Target, the ligand-binding domain-containing protein of an AsnC/Lrp transcription regulator: MVVKAYVLVQAQLGMARSVAKAVTKIKGVKMVHAVTGVYDVIAYLELSDMTSLSELVIKKIQSAKGVERTHTAIVV

Starting binder, a 70-residue minibinder: SNEEKEEALELLQPLIEFMQEYREKGATEEEKELLRDIYAAVNQVAENVDDPDVERKKREAKEEFEKVMS

The two are predicted to dock like this:
């Protein structure tokens, strides 16, 4: 079973690129792109289970230097 | 490039699935707002990809998005 999700990230001013670089290193992150608008980074994730998504990967993204807010949309 | 095409398709296909599911189940106003932001971001990634398969998926995504937001 594969869990798919988007994570939208708001970054501190000037930090979108460094946040994208940090997030791409996290296991389960398939793609990361800097974007413009309300959010600064979009990440697409594929993981083996929901525990991996909510406990490890989301917390690691939220803990990355320069991350202010995240919103997660799970693709069922 | 082939890499850009595959990235765009890998972002667009799950987005279409996401929109179809939430249209069927009913999206909350918060979920609609988040979906709008995801749609905008995915289109930014896909906008520079000149490929007929990507264009077809972008049209499909637009149709699903309009249905969810109507």
């Amino acid at each position: 079973m594969v869990v798919k999700a988007y994570v939208l990230v708001q970054a501190q001013l000037g930090m979108a690129r460094s946040v994208a670089k940090a997030v791409t290193k996290i296991k389960g992150v398939k793609m990361v792109h800097a974007v413009t608008g309300v959010y600064d980074v979009i990440a697409y994730l594929e993981l083996s289970d929901m525990t991996s998504l909510s406990e490890l990967v989301i917390k690691k993204i939220q803990s990355a230097k320069g991350v202010e807010r995240t919103h997660t949309a799970i693709v069922v | 490039s082939n890499e850009e095409k595959e990235e765009a398709l890998e972002l667009l296909q799950p987005l279409i699935e996401f929109m179809q599911e939430y249209r069927e189940k009913g999206a909350t106003e918060e979920e609609k707002e988040l979906l709008r932001d995801i749609y905008a971001a995915v289109n930014q990634v896909a906008e520079n990809v000149d490929d007929p398969d990507v264009e077809r998926k972008k049209r499909e995504a637009k149709e699903e998005f309009e249905k969810v937001m109507s």

The site lies mostly on the target's β-strands. Binder helix 1 runs across target M31, Y44, Y6 and K4 to the stretch from A73 to V76. Helix 2 covers target L8, H33, I42 and A73, along with loop residues V35, T36 and Y39.

All structures and outcomes here are predicted, not measured. Each variant is made from, and compared with, the best design so far, called the template.

## Variant 1

Q: What does L11I+P14D+D37L, spanning both helices, do to the starting binder?

A: Predicted affinity falls sharply. In the template, binder L11 and P14 rest against target Y44, L11 also contacts target M31 and Y6, and binder D37 meets target Y39. The variant cannot be placed reliably on the target, so there are no new contacts to compare and no single change can be blamed.

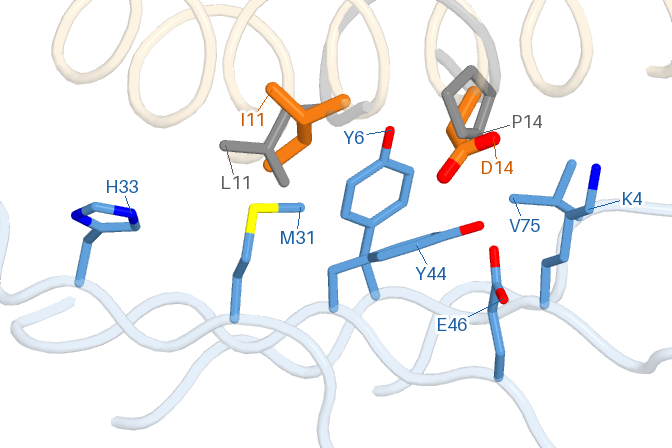
L11I and P14D, overlaid on the template's pose near target Y6, M31 and Y44, with old side chains gray, new ones orange and target residues blue. The close-ups each come from a single predicted structure, whose polar contacts are dashed; a bond that most other predictions lack is treated as absent in the text.

## Variant 2

Q: How does P14G, in helix 1, fare?

A: It is predicted to stabilize the complex. The proline lay against target Y44, whereas glycine only grazes target Y6 and V75. However, binder E10 gains a salt bridge to target K30 and contact with Y44. Proline distorts helices, so removing it may let the preceding turn settle against the target. P14G joins the template.

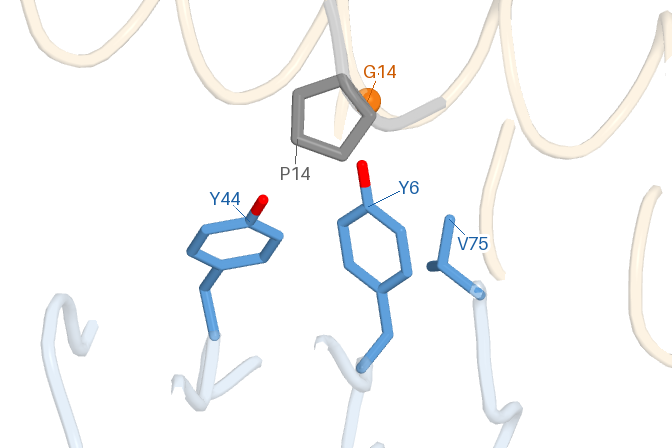
P14G with target Y6, Y44 and V75.

## Variant 3

Q: What follows from E10I in helix 1 together with L34D+Q44S in helix 2?

A: Predicted affinity is lower. Binder I10 still touches target M31 and Y44 but cannot form the salt bridge to K30. Binder D34 hydrogen-bonds to target H71 while losing A73, and binder I38 loses target L8. Binder S44 keeps the hydrogen bonds to target T36. The lost charge pair and thinner nonpolar packing are both plausible causes.

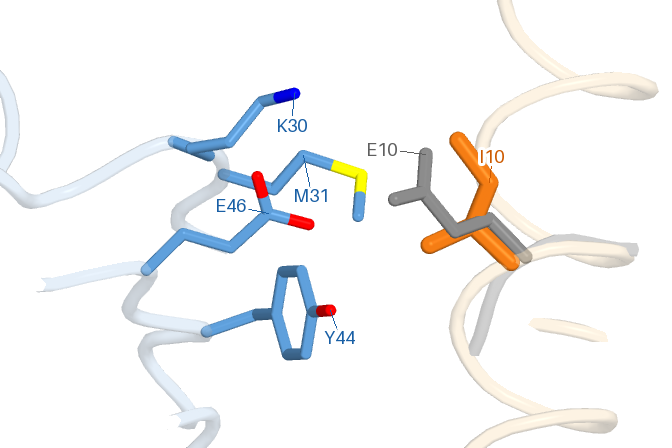
E10I with target K30, M31, Y44 and E46.

## Variant 4

Q: What happens with L15K, in helix 1?

A: The change is predicted to destabilize the complex greatly. Binder L15 hydrogen-bonds through its backbone to target Y6, and with lysine no dependable binding arrangement emerges. Lysine has the same backbone, so the likely problem is a charged side chain in a space suited to a nonpolar one.

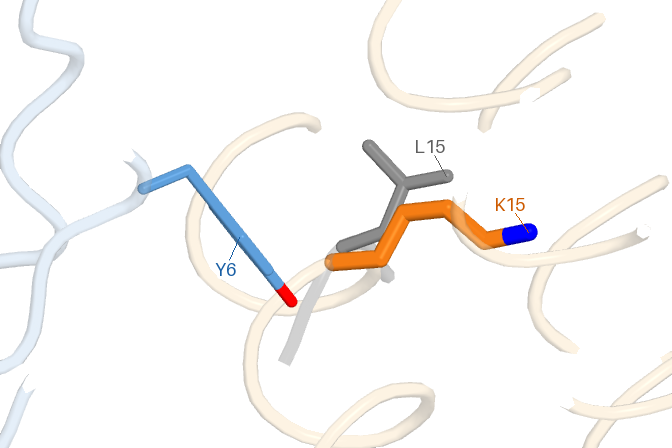
L15K with target Y6.

## Variant 5

Q: What is the effect of E21G, further along helix 1?

A: Predicted affinity rises. The glutamate touched target V76, while glycine makes no lasting contact, so the contacts alone do not explain the gain. V76 ends the target chain as modelled, and an acidic side chain may be unwelcome near its terminal carboxylate. The template now carries P14G+E21G.

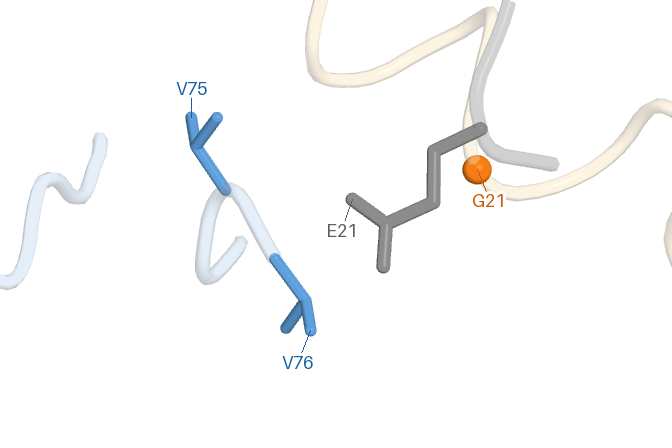
E21G with target V75 and V76.

## Variant 6

Q: How does the complex respond to L15F?

A: Predicted affinity is much lower. Binder F15 keeps the backbone hydrogen bond to target Y6 and adds packing against it, while binder F18 gains target K4, A5 and Y6. But binder L11 loses its own backbone bond to Y6, and binder E10 leaves target Y44. The bulky ring probably shifts helix 1, at a cost the added contacts do not repay.

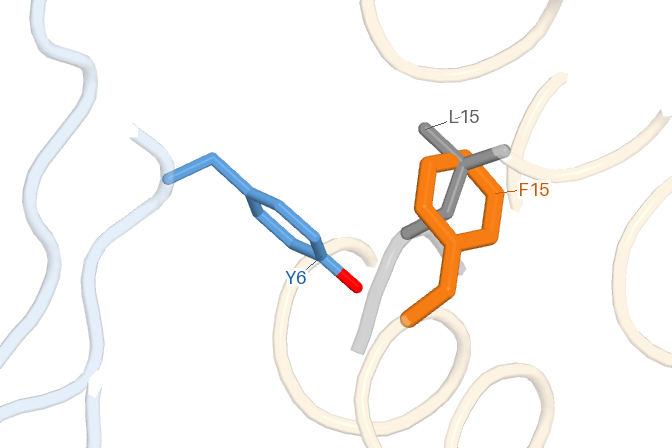
L15F with target Y6.

## Variant 7

Q: What comes of E24R, a charge reversal in helix 1?

A: Predicted affinity falls steeply. Neither side chain has a persistent contact with the target, although binder L34 loses target H71. An indirect effect on how the helices sit is possible, but the contacts do not account for so large a drop.

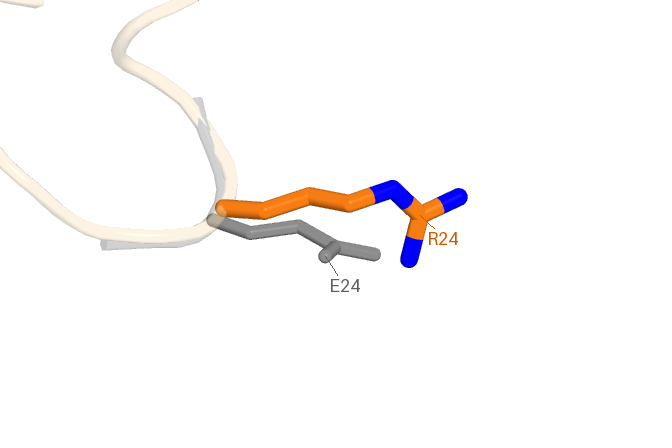
E24R, with no target residue near enough to draw.

## Variant 8

Q: And K25R, at the next position?

A: Predicted affinity is essentially unchanged. Both residues are positively charged, and neither holds onto the target in these models. The template keeps its lysine.

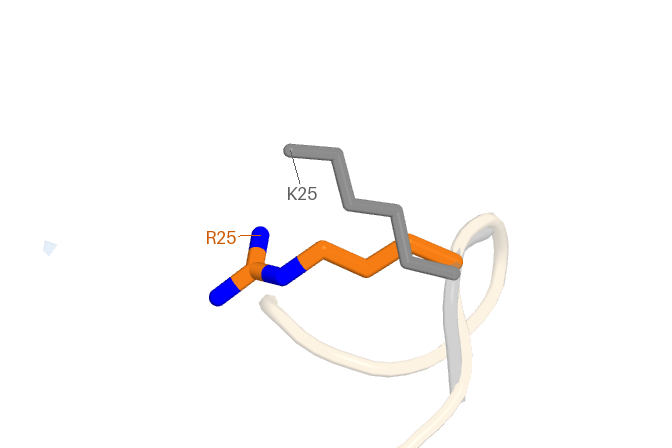
K25R, with no target residue within drawing range.

## Variant 9

Q: What does L34V do in helix 2?

A: It is predicted to destabilize the complex. Leucine spans target H71 and A73, while valine reaches only H71. Both are nonpolar, which suggests that length matters here, though valine's weaker preference for helices may also contribute.

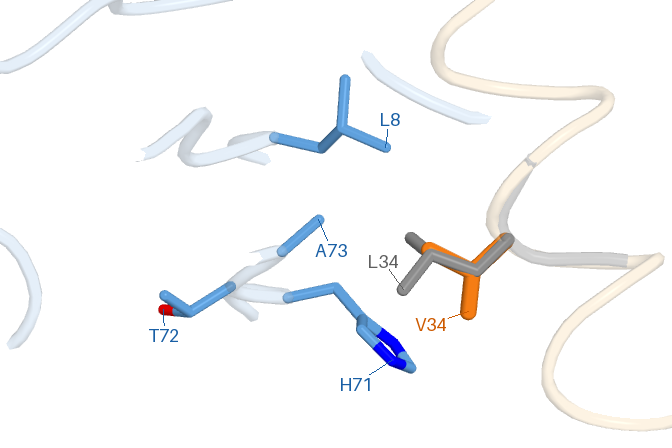
L34V with target L8, H71, T72 and A73.

## Variant 10

Q: How does V42I, in binder helix 2, compare with the template?

A: Its predicted affinity is far lower. The valine touches target Y6, and the isoleucine keeps that contact and also reaches the target's own I42. No lost contact explains the result. The extra methyl group may crowd a space that valine already fills.

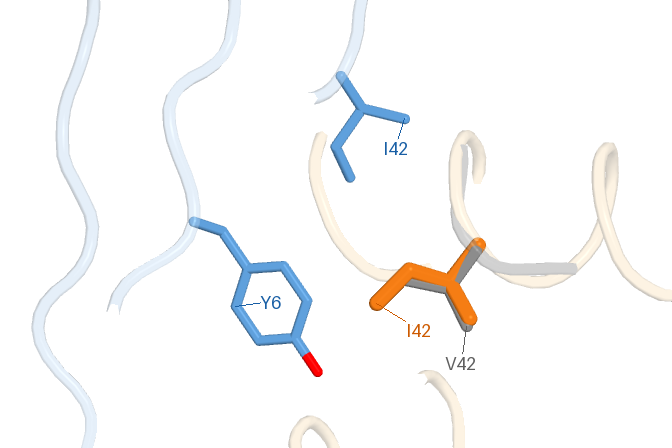
Binder V42I with target Y6 and I42.

## Variant 11

Q: What is the result of F18S+L34N+Q44M, across both helices?

A: The set is predicted to destabilize the complex strongly. Binder F18 covered target A73, I74 and V75, whereas serine touches V75 and hydrogen-bonds to the I74 backbone, a bond binder Y22 now makes too. Binder N34 trades packing against target H71 and A73 for a hydrogen bond to H71. Binder M44 loses the hydrogen bonds to target T36, and binder E17 loses its salt bridge to target K4. The new polar contacts apparently cannot offset these losses, whose separate costs are unknown.

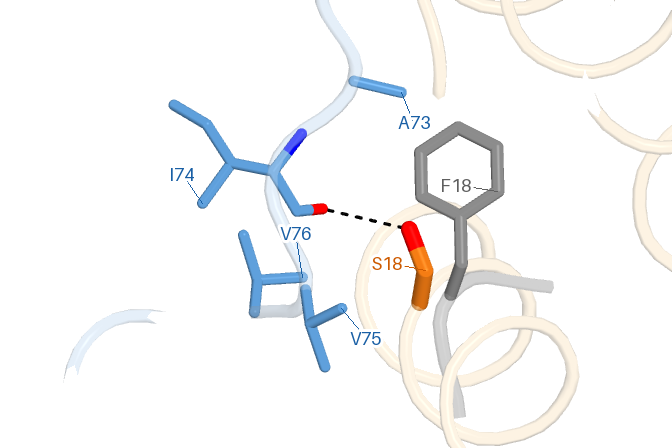
F18S with target A73, I74, V75 and V76.

## Variant 12

Q: What is the result of F18L+K25R+V45I, again across both helices?

A: Predicted affinity rises sharply. Binder L18 keeps target A73 and V75 but gives up I74. Binder R25 now lies against target V76 and hydrogen-bonds to its backbone, and binder I45 reaches target V35 as well as H33. Elsewhere, binder L34 gains target L8 and T72, while binder I38 and V42 lose target A73 and Y6, respectively.

K25R alone made no real difference, so its new contact seems to depend on its companions, perhaps because a smaller residue 18 lets helix 1 approach V76. No one change can take the credit, and all three enter the template.

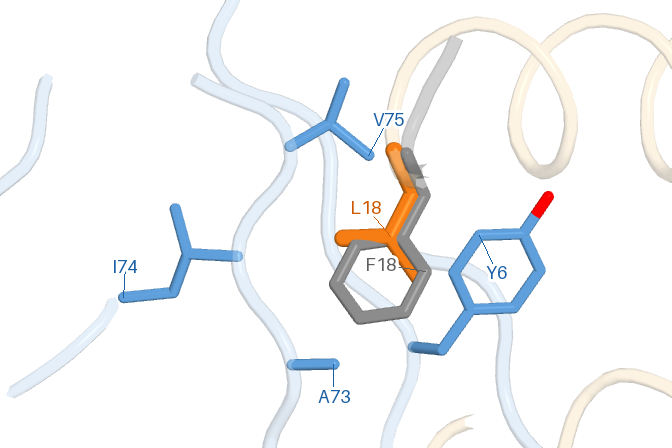
F18L with target Y6, A73, I74 and V75.

## Variant 13

Q: What happens when E7Y+L15H+I45F adds rings to both helices?

A: Predicted affinity is much lower. Binder Y7 keeps target M31 but lacks the glutamate's hydrogen bond to H33. Binder H15 retains the backbone bond to target Y6, and binder F45 loses target V35. Binder L11 and L18 gain packing against Y6, but binder E10 packs less against target K30 and Y44, and binder L34 loses target T72. Together, the rings may displace the helices.

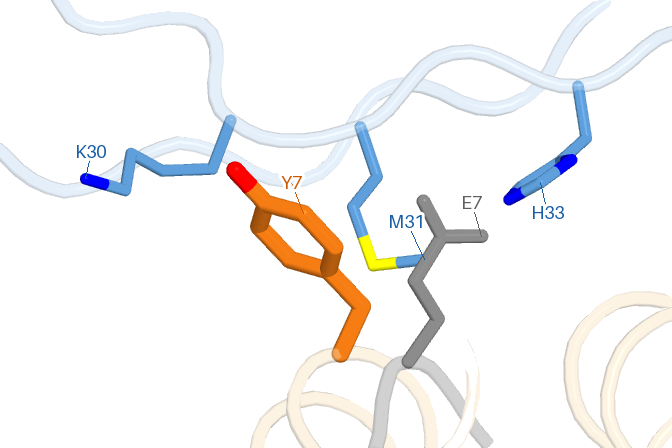
E7Y with target K30, M31 and H33.

## Variant 14

Q: How does E7D, early in helix 1, fare?

A: Predicted affinity holds about level. The shorter aspartate still touches target M31 but drops the hydrogen bond to target H33, suggesting that this bond contributes little. The template keeps E7.

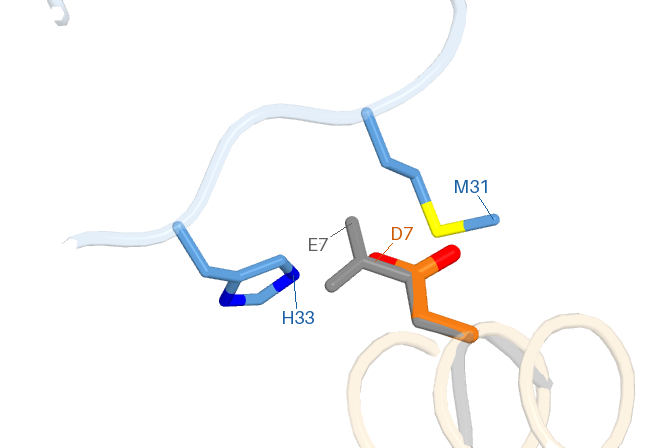
E7D with target M31 and H33.

## Variant 15

Q: What does E7I+L15I+E17D, all in helix 1, bring?

A: It is predicted to destabilize the complex severely. Binder I7 keeps target M31 without bonding to H33, and binder I15 keeps the backbone bond to target Y6. Binder D17 only brushes target K4 and V75, losing the salt bridge to K4. Since the H33 bond seemed dispensable in E7D, the lost bridge and β-branching at position 15 are likelier causes, though neither is tested alone.

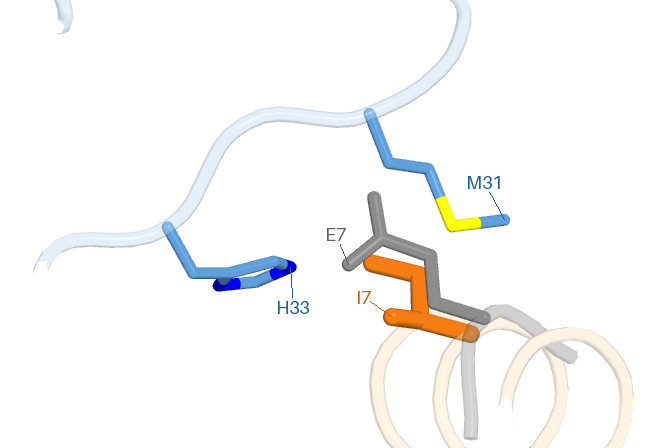
E7I with target M31 and H33.

## Variant 16

Q: What about L34H+I38G+A41S, all in helix 2?

A: Predicted affinity falls a long way. Binder H34 hydrogen-bonds to target Y39 and H71 but gives up L8, T72 and A73. Binder I38 sat against target Y6 and L8, whereas glycine scarcely reaches target L8 and I42. Binder S41 keeps the alanine's contacts with target V35 and I42, and binder D37 gains target V38. Stripping the nonpolar cover from target L8 is a plausible cause, and the template stays as it is.

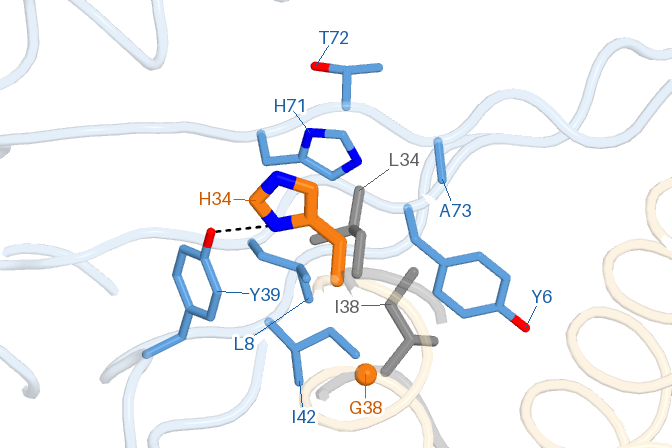
L34H and I38G with target Y6, L8, Y39, H71 and A73.

## What the target wants

The best design carries P14G+F18L+E21G+K25R+V45I: SNEEKEEALELLQGLIELMQGYRERGATEEEKELLRDIYAAVNQIAENVDDPDVERKKREAKEEFEKVMS

Its predicted affinity is far higher than the starting binder's, and its interface is modelled with confidence.

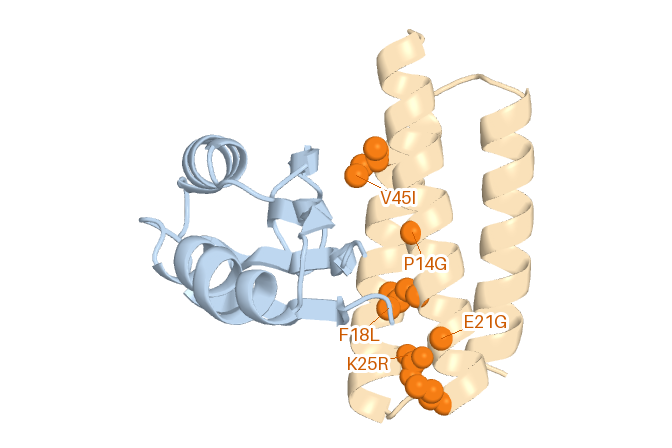
The final complex, with the target pale blue, the binder pale orange and side chains that differ from the start as orange spheres.

The predictions favor a center of medium-sized aliphatic side chains. Binder L11 covers target M31 and Y44, binder L18 covers target A73 and V75, and binder L34 and I38 share target L8, with leucine preferred to valine at 34. Binder A41 and I45 flank target V35. Target Y6 hydrogen-bonds to the backbone of binder L11 and L15, and every variant replacing L15 has much lower predicted affinity.

Around this center, the favored design uses long polar side chains. Binder E10 and E17 pair with target K30 and K4, binder Q44 bonds to target T36, and binder R25 bonds to the backbone of target V76. Binder position 7 accepts either acidic residue, and glycine is preferred to proline at 14 and to glutamate at 21.

The predictions argue against lysine or phenylalanine at binder position 15, isoleucine at 42, and arginine at 24, even though 24 makes no steady contact. They also disfavor combinations that break the salt bridges or trade nonpolar packing at binder positions 18, 34 and 38 for polar groups or empty space.